The target is the editing domain of a bacterial threonyl-tRNA synthetase, the part of the enzyme that removes wrongly attached amino acids from tRNA. The site combines a largely hydrophobic stretch of strands with neighbouring loops and the edge of a helix.

Target sequence: MKVLCFYTSKFSYTIGDKNHEEADEPALEGRFSSCIVAYIQAEETDETQDILSREKKLTNHLKWVARKNNTESIVLHSFAHLSASKASLSFTRELFKATKARLENGHYQTAITPFGYFLNLSMEAPGFSMARIWADL

Starting binder, 67 residues: GMTKEELKEEFEKIIRAAAGKIDKEEADERMAELDKLMSSDDSDDEVIDAIFELMLEFILKHFNSSY

The binder lays its third helix across the target's strands, from R132 and W134 towards F79. Its first helix sits alongside, and its C-terminal tail runs past target residues 114 to 119 to reach L89.

All structures and outcomes here come from computer prediction, and none has been checked by experiment. Each mutant is made from the best binder so far, the incumbent, and compared with it.

Is predicted binding preserved with A17→S? In the binder's first helix, A17 has no steady contact with the target.

Result: Preserved and improved, so this mutant becomes the incumbent. S17 just grazes target H81. A small hydroxyl may suit the histidine's polar ring, though so faint a contact explains little.

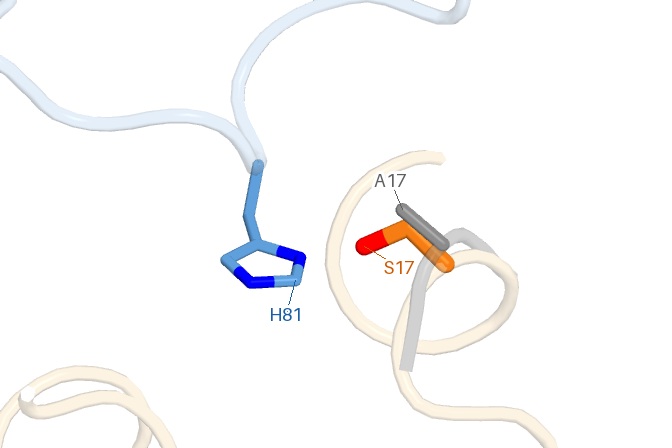
A17→S beside target H81, with the old side chain gray, the new one orange and target residues blue. Dashes in these pictures mark polar contacts in a single prediction; the text follows the consensus of the predictions, so the two can differ.

Does S65→P disrupt the modelled association? S65, in the tail, hydrogen bonds to target N19 and rests against F118.

Result: Yes, association is predicted to weaken. P65 touches target H81 and F118, and binder S66 adds a backbone hydrogen bond to target G116, but the bond to N19 is gone. Proline has no hydroxyl and restricts the backbone, and either could be the cost.

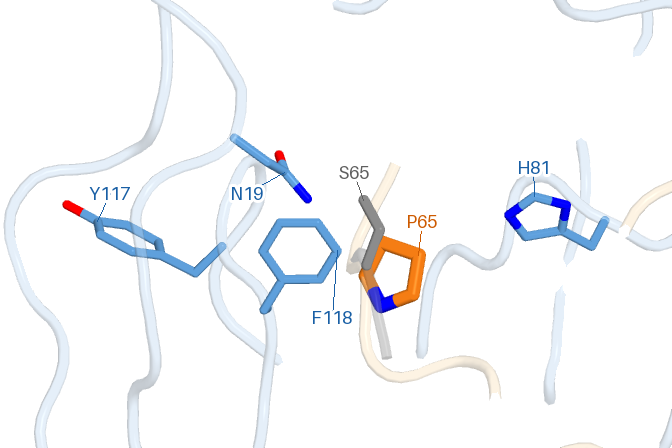
S65→P with target N19, H81, Y117 and F118.

Does L56→W + N64→I improve predicted binding? L56, in the third helix, sits against target F6 and M123. N64, in the tail, touches target F118 and pairs its backbone with that of L119.

Result: No, it is far worse, and no reliable bound structure emerges. Tryptophan may overfill the leucine's space, or isoleucine may disturb the tail, but this pair cannot tell us which.

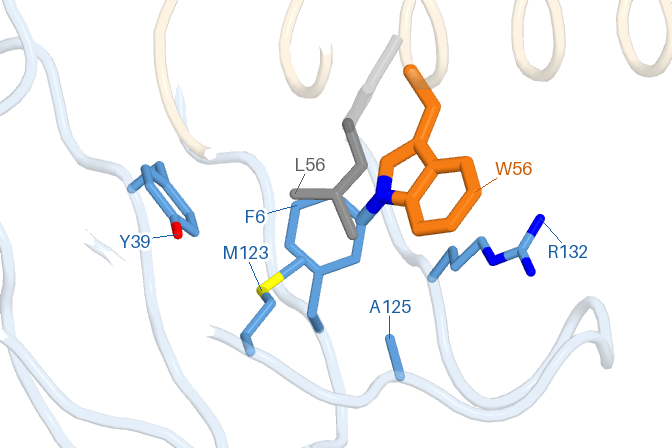
L56→W with target F6, Y39, M123, A125 and R132.

Is Y67→F a favourable change for predicted binding? The binder's last residue lies against target H20, K86, S88 and L89, and hydrogen bonds to the backbone of A87 and L89.

Result: Neutral, and the incumbent stays. F67 keeps the packing, reaches target T92 and F115, and swaps the old hydrogen bonds for a backbone bond to K86. Extra packing seems to offset the missing hydroxyl.

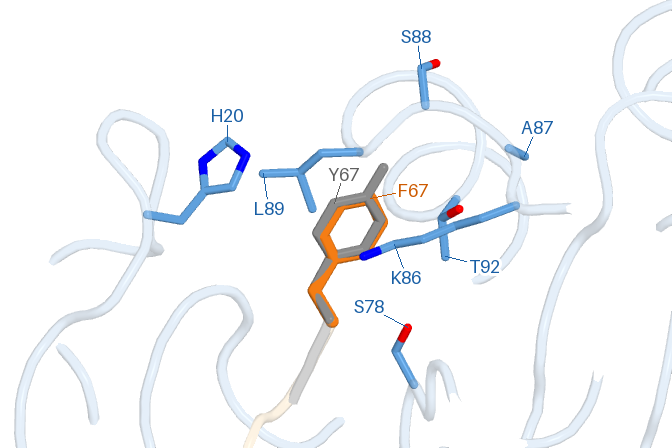
Y67→F with target H20, K86, A87, S88, L89 and T92.

Does D49→Y + Y67→F reduce predicted affinity? D49, in the third helix, holds target R132 through a salt bridge, a backbone hydrogen bond and packing. Y67 occupies its pocket by target H20 and L89.

Result: Yes, sharply, and the binder has no dependable placement. Y67→F alone is neutral, which points to D49→Y. It probably hurts by putting a bulky, uncharged ring where an acid meets the arginine.

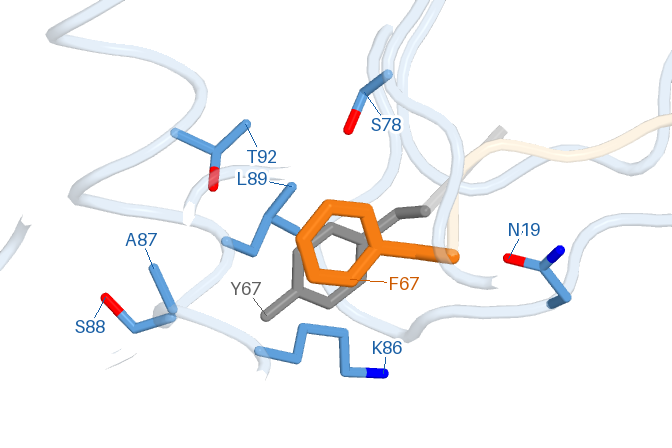
Y67→F with target N19, S78, K86, A87, S88, L89 and T92.

Is modelled binding preserved with F52→Y + F63→Y? F52, in the third helix, nestles among target L4, R132, I133 and W134. F63, at the start of the tail, lies against target F79 and H81.

Result: No, it is reduced. Both rings keep their partners, and Y52 even hydrogen bonds to the backbone of target W134, so the contacts do not explain the drop. Partly burying a hydroxyl could be costly at either position.

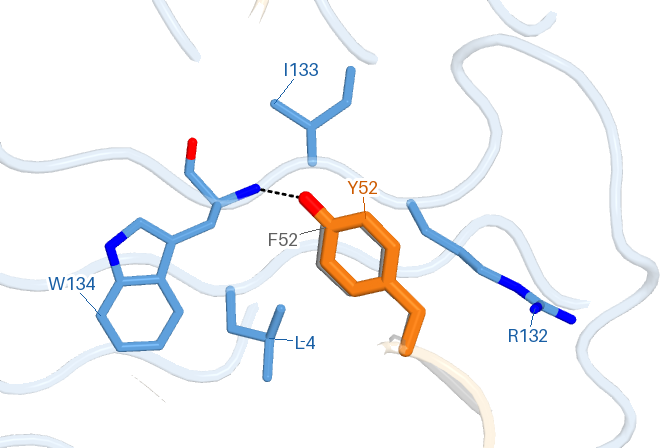
F52→Y with target L4, R132, I133 and W134.

Does I14→M disrupt the predicted association? In the incumbent, this first-helix isoleucine only brushes target H81 and L82.

Result: No, association is predicted to strengthen, and M14 joins S17 in the new incumbent. It lightly touches target F79 as well as H81 and L82, while binder S66 gains a backbone hydrogen bond to target G116. The longer, flexible side chain may settle more easily here, though the direct contacts remain faint.

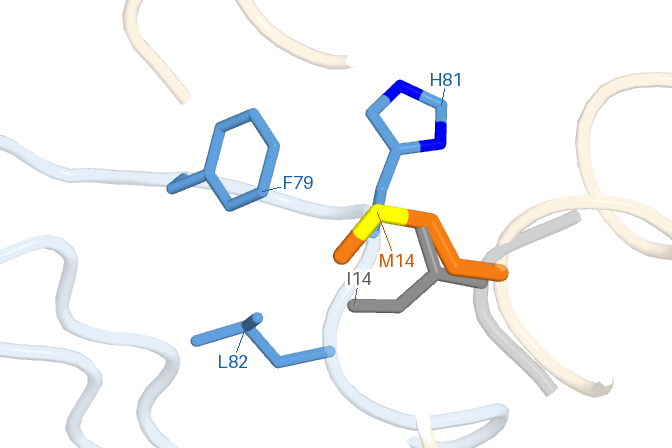
I14→M with target F79, H81 and L82.

With M14 in place, does S65→P make for better predicted binding? S65 still bonds to target N19 and touches F118.

Result: No, it is far worse. P65 keeps only the F118 contact, and binder S66 loses both its packing on target L119 and a hydrogen bond to the Y117 backbone. A new bond from binder S17 to target H81 does not compensate. In both backgrounds proline gives up the N19 bond, and here it also seems to unsettle its neighbour.

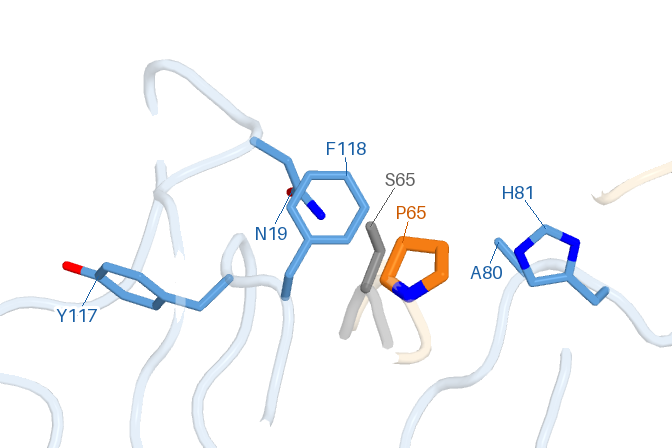
S65→P with target N19, A80, H81, Y117 and F118.

Is E10→H + Y67→F favourable for modelled binding? E10, in the first helix, leans on target W134. Y67 has its usual pocket contacts, plus a backbone hydrogen bond with target S78.

Result: Neither favourable nor harmful, so neither mutation is kept. H10 stays against target W134 and adds a hydrogen bond to it. F67 again trades hydrogen bonds for packing on target T92 and F115. Both positions appear to allow some variation.

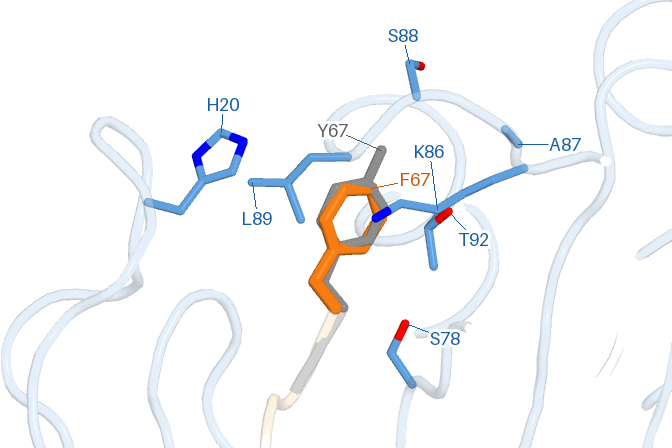
Y67→F with target H20, S78, K86, A87, S88, L89 and T92.

Does E10→N + D49→I lower predicted affinity? E10 touches target W134, while D49 makes its salt bridge and backbone hydrogen bond with target R132.

Result: Yes, greatly, with no trustworthy bound structure. The mutations are not separated here, but this is another large loss involving D49, suggesting that the arginine is poorly served by an uncharged replacement.

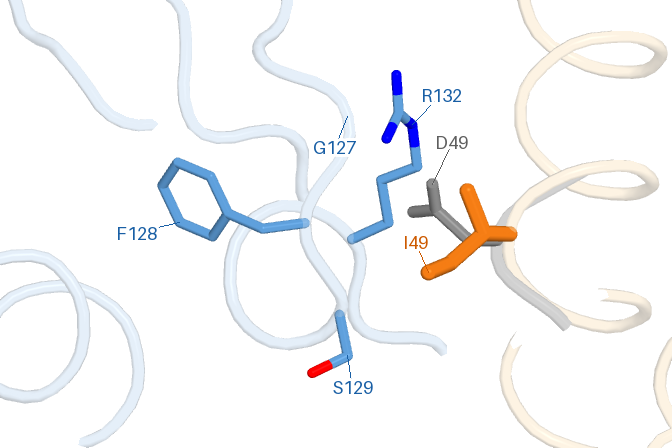
D49→I with target G127, F128, S129 and R132.

Is predicted binding preserved with F52→L + L60→Y? F52 fills the space by target L4, R132, I133 and W134. Two helical turns along, L60 meets target L121 and M123.

Result: No, it falls steeply and the binder's position becomes uncertain. Shrinking one hydrophobic side chain while enlarging another may spoil the helix's fit, though neither can be blamed from this mutant alone.

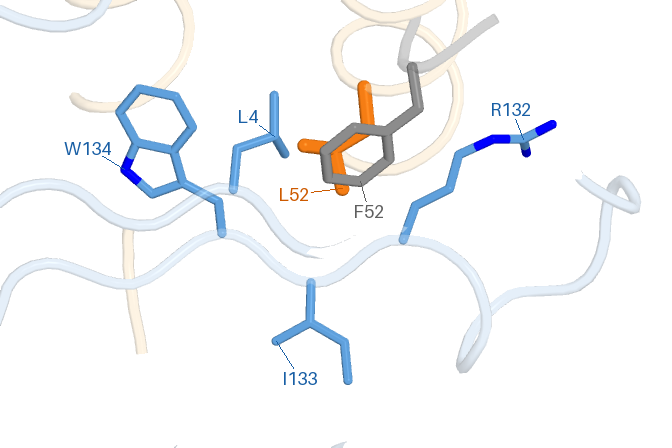
F52→L with target L4, R132, I133 and W134.

Does F52→L by itself disrupt the modelled association? The same phenylalanine contacts are at stake, with binder L60 left alone.

Result: Yes, it is predicted to weaken. L52 reaches only target R132, losing L4, I133 and W134, although binder L7 now touches W134. Leucine looks too small to replace the ring. The milder loss also implies that L60→Y adds to the damage in the previous pair.

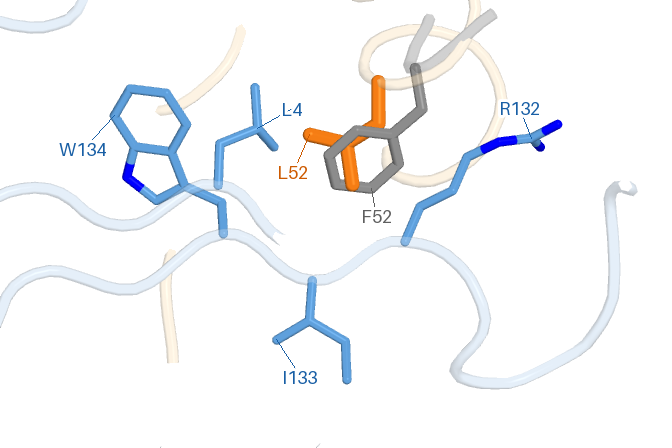
F52→L with target L4, R132, I133 and W134.

Does L56→F improve predicted binding? L56 sits in the middle of the third helix, against target F6 and M123.

Result: No, it is much worse, and the prediction finds no convincing way to dock the binder. Together with the earlier pair containing L56→W, this suggests a snug space that takes leucine but not an aromatic ring.

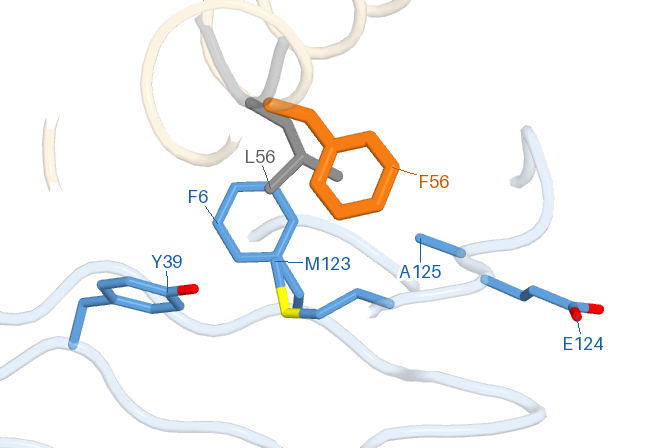
L56→F with target F6, Y39, M123, E124 and A125.

Is F52→W a favourable change for predicted binding? The existing ring contacts target L4, R132, I133 and W134.

Result: No, strongly unfavourable. W52 keeps those partners and adds target F6, and binder K21 bonds to target H81. However, binder E53 stops packing against target R132, and binder M55 comes away from target W134. The larger ring probably displaces its neighbours. With leucine apparently too small, phenylalanine looks like the best fit tried.

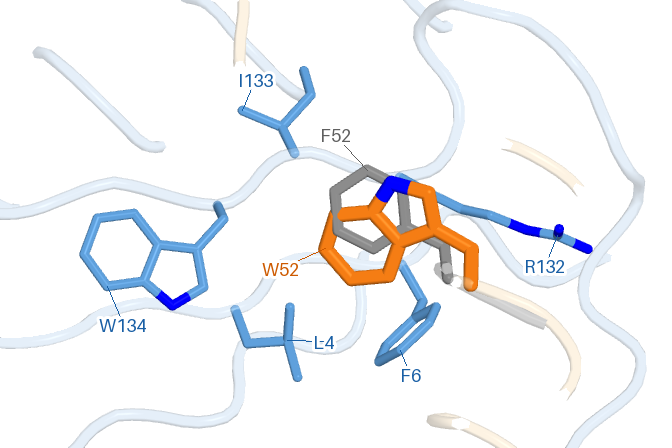
F52→W with target L4, F6, R132, I133 and W134.

Does E53→R + L60→A reduce predicted affinity? E53, in the third helix, lies against target R132 and forms a salt bridge with it. L60 covers target L121 and M123.

Result: Yes, severely, leaving no credible bound arrangement. Arginine would face a like charge and alanine would leave a hydrophobic gap. Either or both could be responsible.

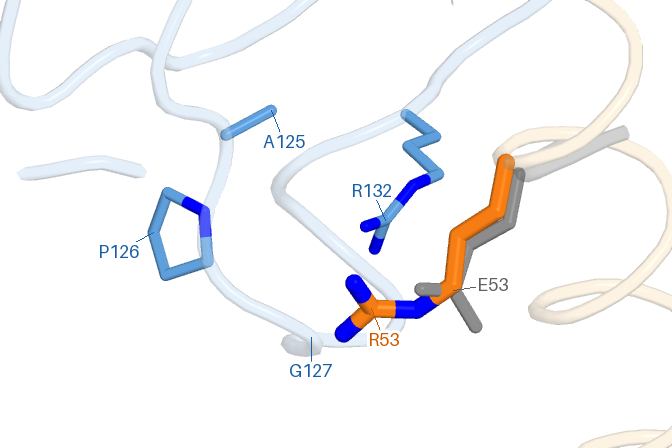
E53→R with target A125, P126, G127 and R132.

Is modelled binding preserved with K13→Q? This first-helix lysine makes no lasting contact with the target.

Result: No, it is reduced. Q13 touches target S83, and binder L7, E10 and S17 gain contacts with target W134, L82 and H81 respectively. Meanwhile, binder D49 loses its backbone bond to target R132, and binder E53 and M55 lose packing on target R132 and W134. The first helix may be gaining at the expense of the third.

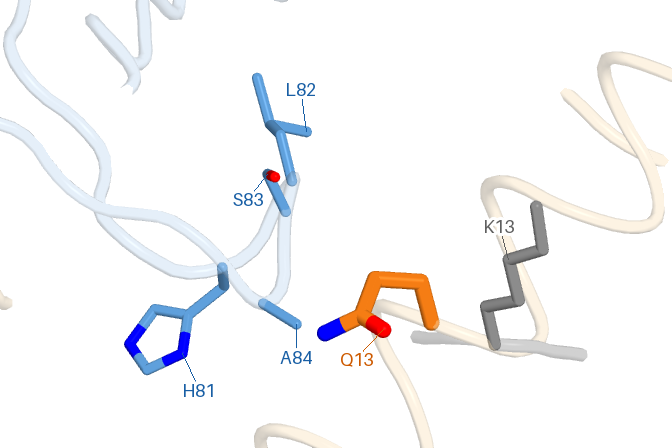
K13→Q with target H81, L82, S83 and A84.

Does S17→H disrupt the predicted association? In the incumbent, S17 is in only light contact with target H81.

Result: Yes, association is predicted to weaken. H17 both packs against target H81 and hydrogen bonds to it, so the contacts do not account for the loss. Serine's lead over both alanine and histidine suggests that this spot prefers something small and polar.

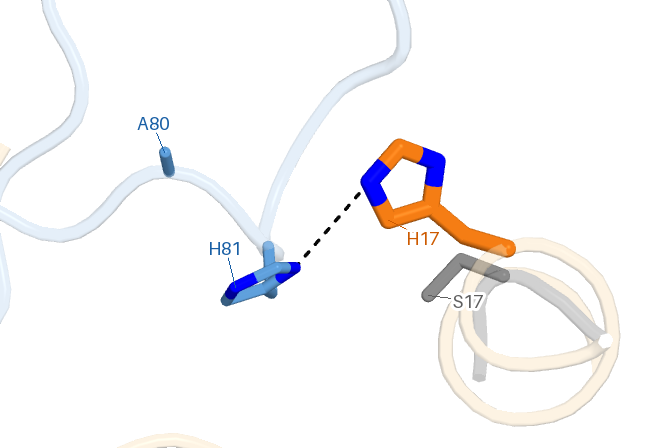
S17→H with target A80 and H81.

Does L56→F + Y67→F give better predicted binding? L56 rests on target F6 and M123, and Y67 sits among target H20, K86, S88 and L89 with its hydrogen bonds intact.

Result: No, it is far worse, without a reliable bound structure. L56→F does the same alone, so crowding at position 56 is the likely cause, and Y67→F offers no rescue.

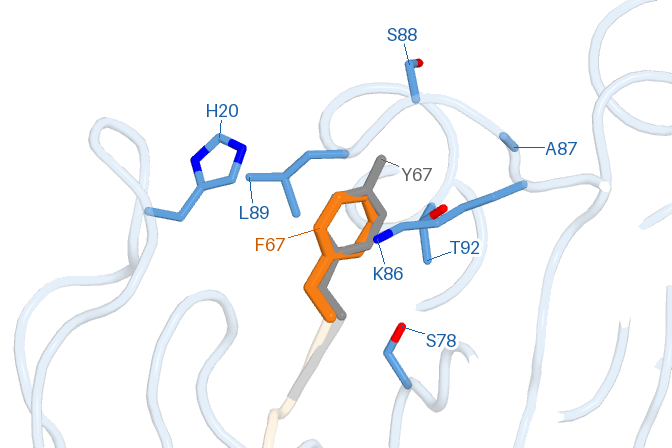
Y67→F with target H20, S78, K86, A87, S88, L89 and T92.

Is E10→N + E53→D favourable for predicted binding? E10 rests against target W134, and E53 both packs on target R132 and salt bridges to it.

Result: Yes, favourable, and both mutations enter the incumbent. N10 keeps the W134 contact, D53 keeps the salt bridge with less packing, and binder M14 now reaches target W134. Shorter side chains may let the helices seat better, but neither mutation can claim the gain alone. Its tolerance of N10 also casts more suspicion on D49→I in the earlier pair.

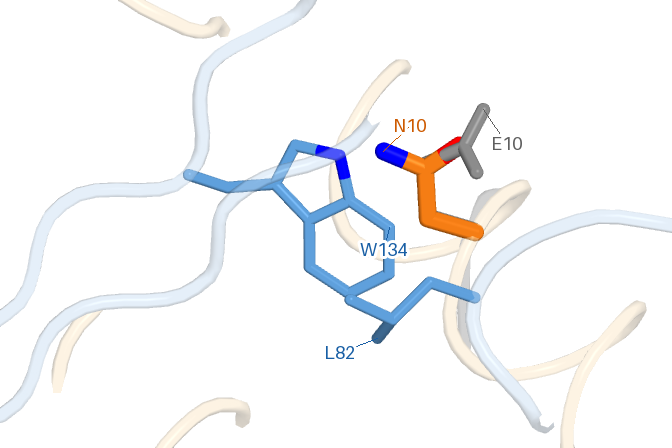
E10→N with target L82 and W134.

This is the best design overall, carrying E10→N + I14→M + A17→S + E53→D. Its modelled interface is confident, and it is predicted to bind far better than the starting design.

Final binder: GMTKEELKENFEKMIRSAAGKIDKEEADERMAELDKLMSSDDSDDEVIDAIFDLMLEFILKHFNSSY

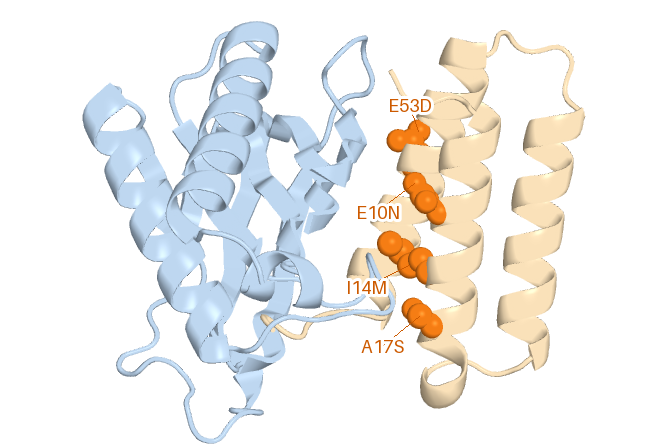
The final complex, with the target pale blue, the binder pale orange and the side chains that differ from the start as orange spheres.

So what does this target want? The predictions favour a closely fitted hydrophobic face on the binder's third helix: phenylalanine at 52 against target L4, R132 and W134, leucine at 56 against target F6 and M123, and leucine at 60 against target L121 and M123. Binder M55, I59 and F63 extend that face, though none is tested alone. Near target R132, the predictions favour acids at binder positions 49 and 53, even though D49 shows only its backbone bond in the final model.

In the tail, they favour serine at 65 for target N19, with binder N64 and S66 bonding to the target's backbone and either tyrosine or phenylalanine at 67. The gains involve modest changes around the core, notably a flexible methionine at 14 and a small, polar serine at 17 beside target H81.

The predictions argue against resizing F52, putting rings at 56, placing proline at 65 or swapping K13 for glutamine. Less directly, they disfavour resizing L60 or removing either acid. Extra contacts are no guarantee here, since several mutants add them and are still predicted to bind worse.